# A minibinder interface with a chagasin-domain protein

The target is a proteinase inhibitor I42 chagasin domain-containing protein from Siphonobacter. Its binding site consists of β-strands and neighbouring loops, which a 68-residue minibinder meets mainly through its second and third helices.

Target sequence: MKQWSLMGALLLLSVGAWAQGPGRLTLGVGNSREIRLGSNPEMGHQWTYALSDSSIVKITSKYQANKPPRPGAGGEQIYTVKGLRKGTTLWILTYVPPDPTQKPARTVHYLITVH

Starting binder sequence: QKKYKLEFSSGSSYNEATRLDILTFIQENKEKLSPEVFELFESSLENLNTLEEKEDLFEAIKEYLESQ

The target's strands offer hydrophobic surface at A50, L90, I92 and L111, alongside the polar R24, T88, T107 and H109, while its loops contribute P22, S52, K103 and P104. All structures and effects on binding described here come from computation, not experiment. Each variant is made from and compared with the running best, initially the starting design.

## Helix 3 and its neighbours

The first variant combines E53Q and D56F. Binder E53 grazes target R106, T107 and H109, while D56 lies against target G21 and P22 and hydrogen-bonds to the G21 backbone. So edited, the binder is predicted to bind far less strongly. No reliable pose emerges, although phenylalanine could not make the aspartate's hydrogen bond.

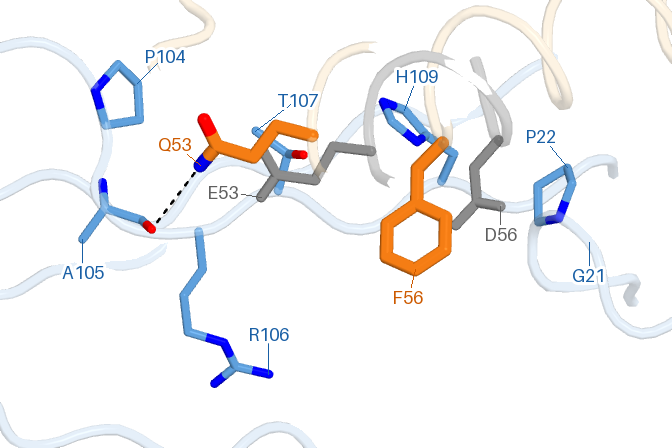
D56F and E53Q near target G21, P22 and H109, with old side chains gray, new ones orange and target residues blue. These views use one predicted model apiece and draw its polar contacts as dashes; the text follows the consensus of the predictions, so the two can differ.

A60W and Y64A alter an alanine resting on target P22 and L90 and a tyrosine covering target S52, T88 and T89. With both in place, computed binding is far weaker. The geometry is uncertain, but tryptophan may crowd one patch while alanine uncovers the other.

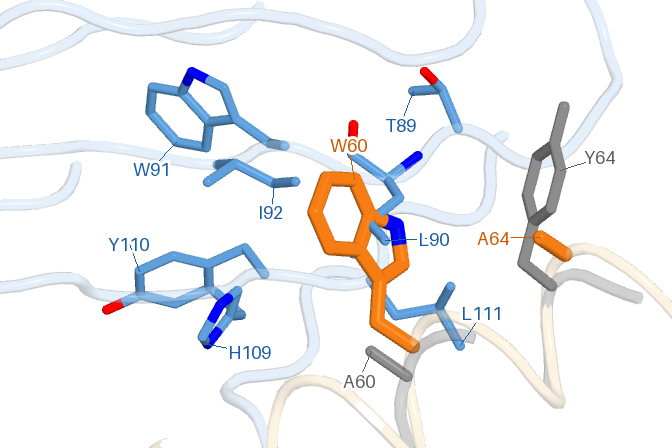
A60W and Y64A, overlaid on the earlier pose, near target T89, L90 and L111.

L40Y replaces a helix 2 leucine touching target A50, S52 and I92, and Q68H a residue that only brushes target T88. The modelled interface is much less stable. The binder cannot be placed with confidence, and one possibility is that tyrosine is too large for the leucine's space.

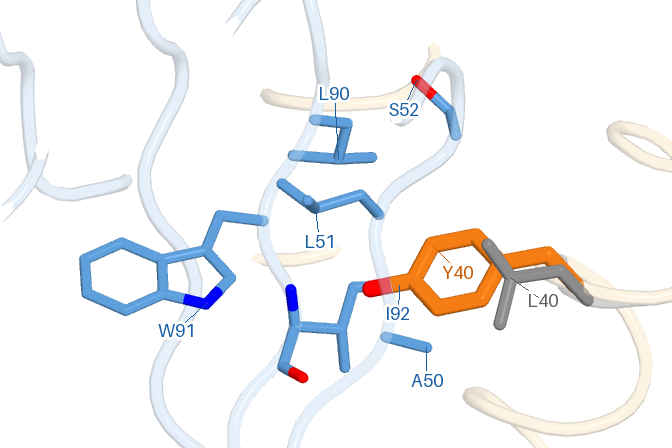
L40Y, overlaid on the earlier pose, near target A50, S52 and I92.

Y14F changes a helix 1 contact with target L11, and L57P a helix 3 contact with target H109. The binder is expected to bind far less avidly. No dependable pose is available, but proline plausibly disrupts helix 3.

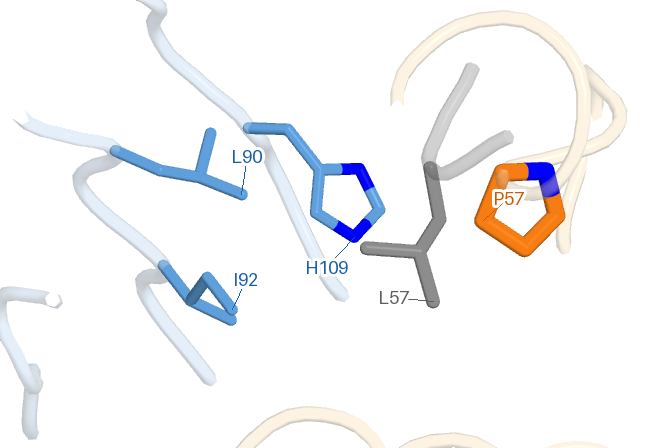
L57P, overlaid on the earlier pose, near target L90, I92 and H109.

E53D shortens the glutamate skirting target R106, T107 and H109, while A60G removes the methyl group facing target P22 and L90. These mutations are predicted to make the binder bind far less strongly. Its placement is unresolved, though glycine may cost both packing and helix stability.

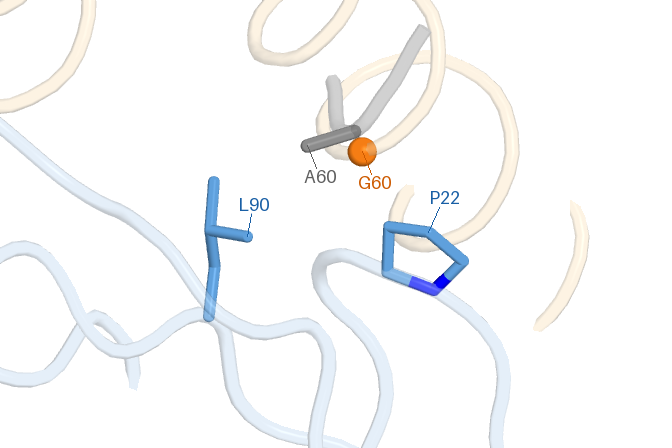
A60G beside target P22 and L90.

## Around target H109

E53R revisits that lightly engaged glutamate, together with L57I at the leucine touching target H109. With these in place, predicted binding is weaker than for the running best. R53 reaches target P22 and hydrogen-bonds to the H109 backbone, and I57 retains the H109 contact. However, the pose shifts: binder T50 and L51 gain contacts, while L48 loses its packing and N49 its hydrogen bond. This rearrangement may cost more than it returns.

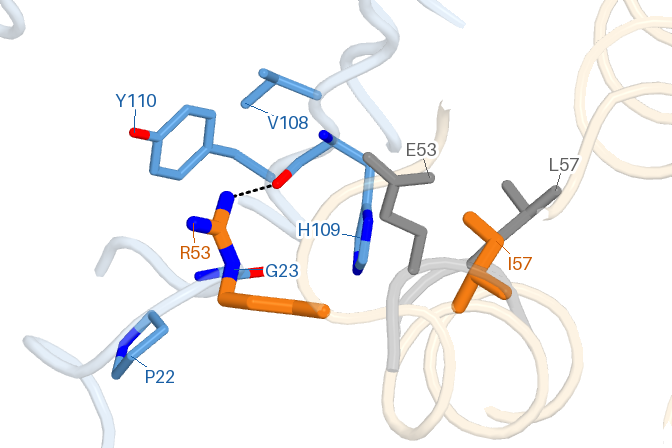
E53R and L57I near target P22 and H109, with the old binder overlaid on the new pose.

N49V replaces a loop asparagine hydrogen-bonded to the backbone of target P104, and L57H again changes the leucine against target H109. The modelled interface is less stable. V49 touches target K103, and H57 both contacts and hydrogen-bonds to target H109. The P104 bond disappears, as does some packing by binder L40, L48 and Y64, which plausibly outweighs the gains.

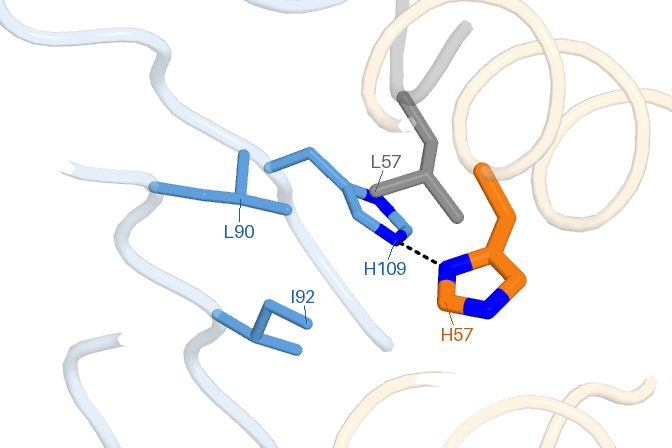
L57H beside target L90, I92 and H109.

## The charged contact at target R24

Binder E63 forms a salt bridge with target R24 and leans on L111, while binder S67 meets target T88. With E63D and S67N, the binder is expected to bind much less avidly. There is no trustworthy pose, but aspartate, despite keeping the charge, may lack the necessary reach.

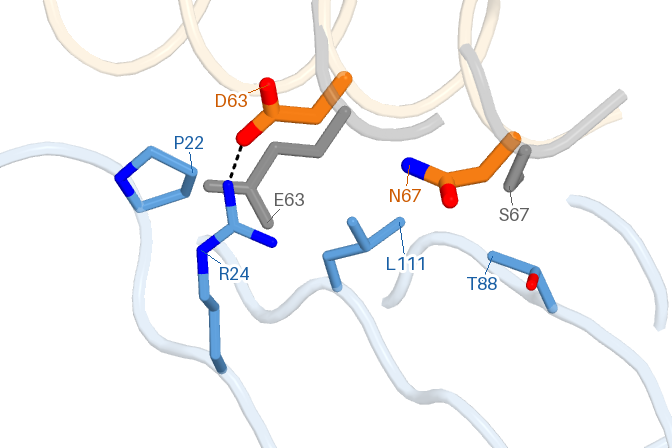
E63D and S67N near target R24, T88 and L111.

E53Y and E63H change the peripheral glutamate near target T107 and the one paired with target R24. Edited this way, the binder is predicted to bind far less strongly. Its orientation is uncertain, though a mostly neutral histidine would be a poor substitute in a salt bridge.

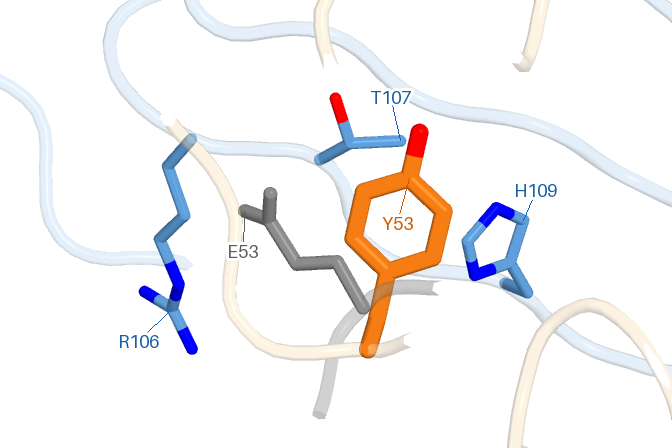
E53Y, overlaid on the earlier pose, near target R106, T107 and H109.

## The strand from target T88 to I92

S44D and S67A replace serines touching target I92 and T88, respectively. With both in place, computed binding is far stronger, and this variant becomes the running best. D44 keeps the I92 contact and adds packing and a hydrogen bond with target H109, while A67 stays on T88. Binder E53 also settles against target T107, although L40 leaves target A50. The new bond and alanine's preference for helices may both help, but their contributions cannot be separated.

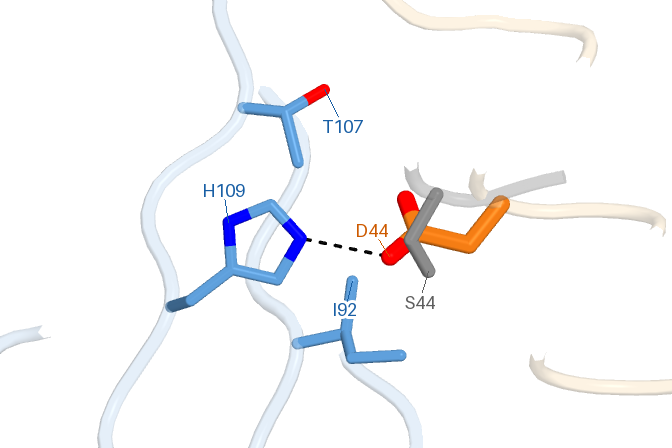
S44D beside target I92, T107 and H109.

D44T next replaces that aspartate on target I92 and H109, and Y64W the tyrosine now against target S52 and T88. The modelled interface is more stable, and both mutations are carried forward with A67. T44 retains only I92, whereas W64 covers target S52, T88 and T89 and hydrogen-bonds to S52 and the T88 backbone. Binder F41 gains packing on target S52 and I92, while the binder loop loses contacts at L48 and N49. The larger ring and the repacking plausibly more than repay the lost H109 bond.

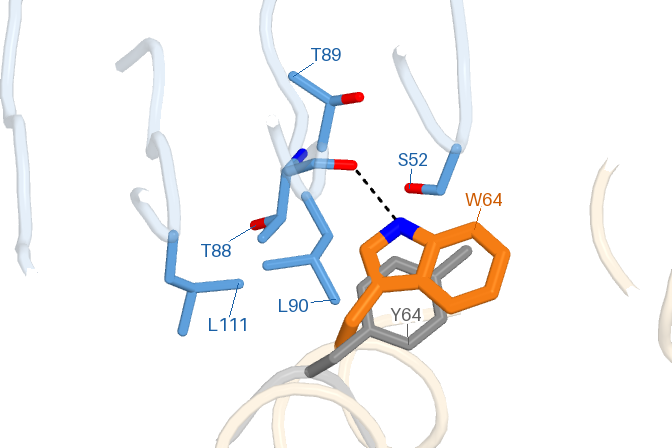
Y64W beside target S52, T88 and T89.

## Helix 3 against target L90 and L111

A60L enlarges the alanine on target L90, and I61W an isoleucine that scarcely reaches the same residue. The binder is expected to bind far less avidly than the running best. L60 contacts target P22, R24, H109, Y110 and L111, and W61 meets L90, but binder F41 loses target S52 and I92, and A67 loses target T88. The added bulk may disturb better packing elsewhere.

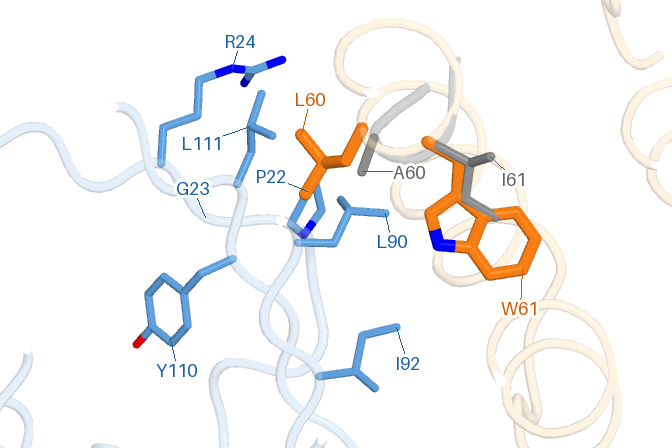
A60L and I61W near target P22, R24, L90 and L111.

Another variant pairs A60L, at the contact with target L90, with E63K, at the glutamate engaging target R24 and L111. With these in place, predicted binding is far weaker. The pose shifts, and L60 spreads across target P22, L90, H109 and L111. K63 hydrogen-bonds to the target P22 backbone but brings positive charge close to R24, probably turning attraction into repulsion.

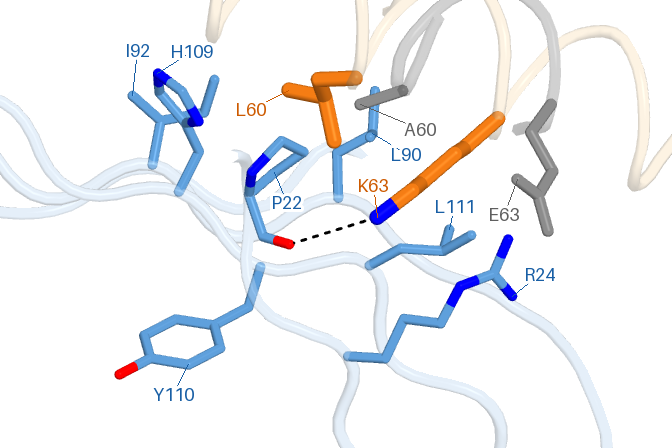
A60L and E63K near target P22, R24 and L90.

L57S changes a leucine now only skimming target I92 and H109, and E63Y again replaces the partner of target R24. The computed interface is much less stable. No pose is convincing, but the salt bridge cannot survive, and serine may also weaken the helix.

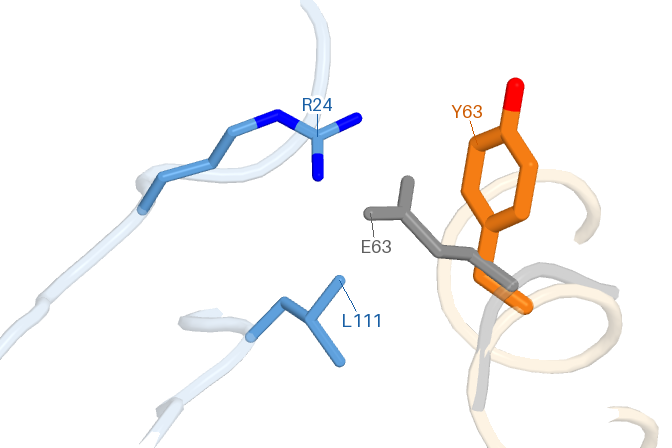
E63Y beside target R24 and L111.

## The flanks at target P104 and T88

N47D alters an asparagine against target P104, accompanied by A60L at the alanine on target L90. The binder is predicted to bind less avidly. D47 stays on P104, and L60 adds target H109, Y110 and L111 to its contacts, yet binder F41 loses target I92. Leucine may again unsettle neighbouring packing, although the new charge could also contribute.

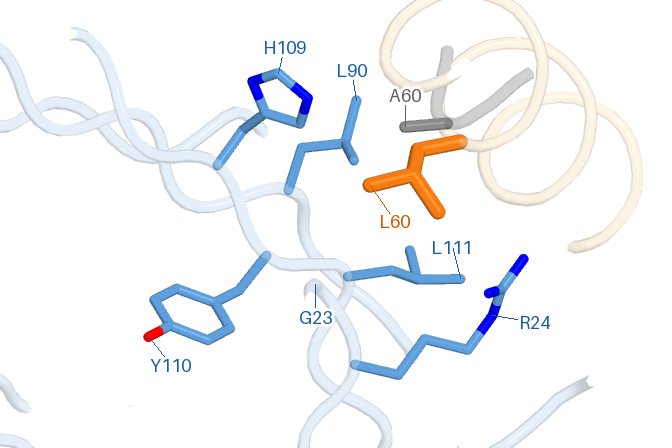
A60L near target L90, H109, Y110 and L111.

E52L changes a binder residue with no persistent target contact, and A67Y the alanine on target T88. So mutated, the binder is expected to bind less strongly. L52 remains unengaged, Y67 keeps T88, and binder W64 gains target L90. These contacts do not explain the decline.

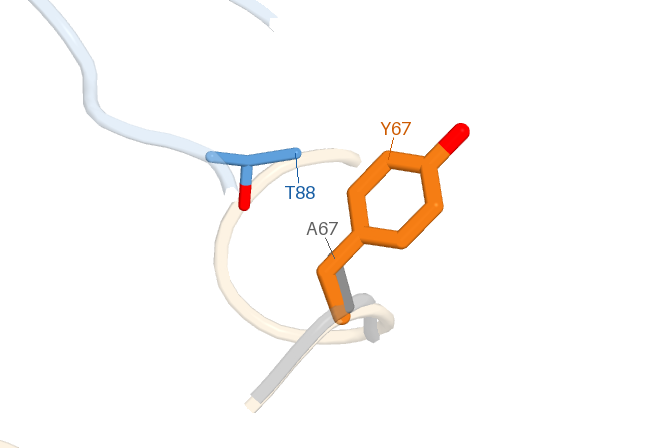
A67Y beside target T88.

## The interface as a whole

The best design overall carries S44T, Y64W and S67A relative to the start. Its interface is modelled with confidence, and its predicted binding is far stronger than the starting design's.

Final binder sequence: QKKYKLEFSSGSSYNEATRLDILTFIQENKEKLSPEVFELFESTLENLNTLEEKEDLFEAIKEWLEAQ

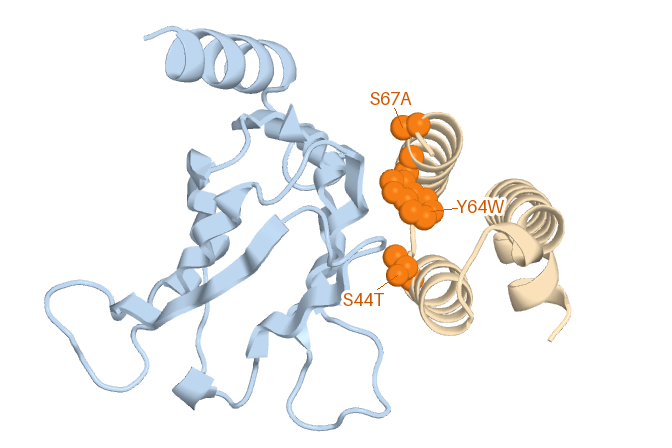
The final complex, with the target pale blue, the binder pale orange and side chains that differ from the start as orange spheres.

The predictions favor a binder that covers target A50, S52, L90 and I92 with the hydrophobic V37, L40 and F41. Position 44 accommodates a compact polar residue on target I92, and a bond to target H109 appears dispensable when W64 is present. On helix 3, the favored arrangement is alanine at 60 against target L90, glutamate at 63 paired with target R24, tryptophan at 64 packing and hydrogen-bonding around target S52 and T88, and alanine at 67.

Because mutations come in pairs, these preferences remain inferences. Even so, the predictions consistently disfavor variants that replace binder E63 or L57, shrink or enlarge A60, or put asparagine or tyrosine at 67. They also argue against adding bulk that gains local contacts at the expense of the packing around binder F41.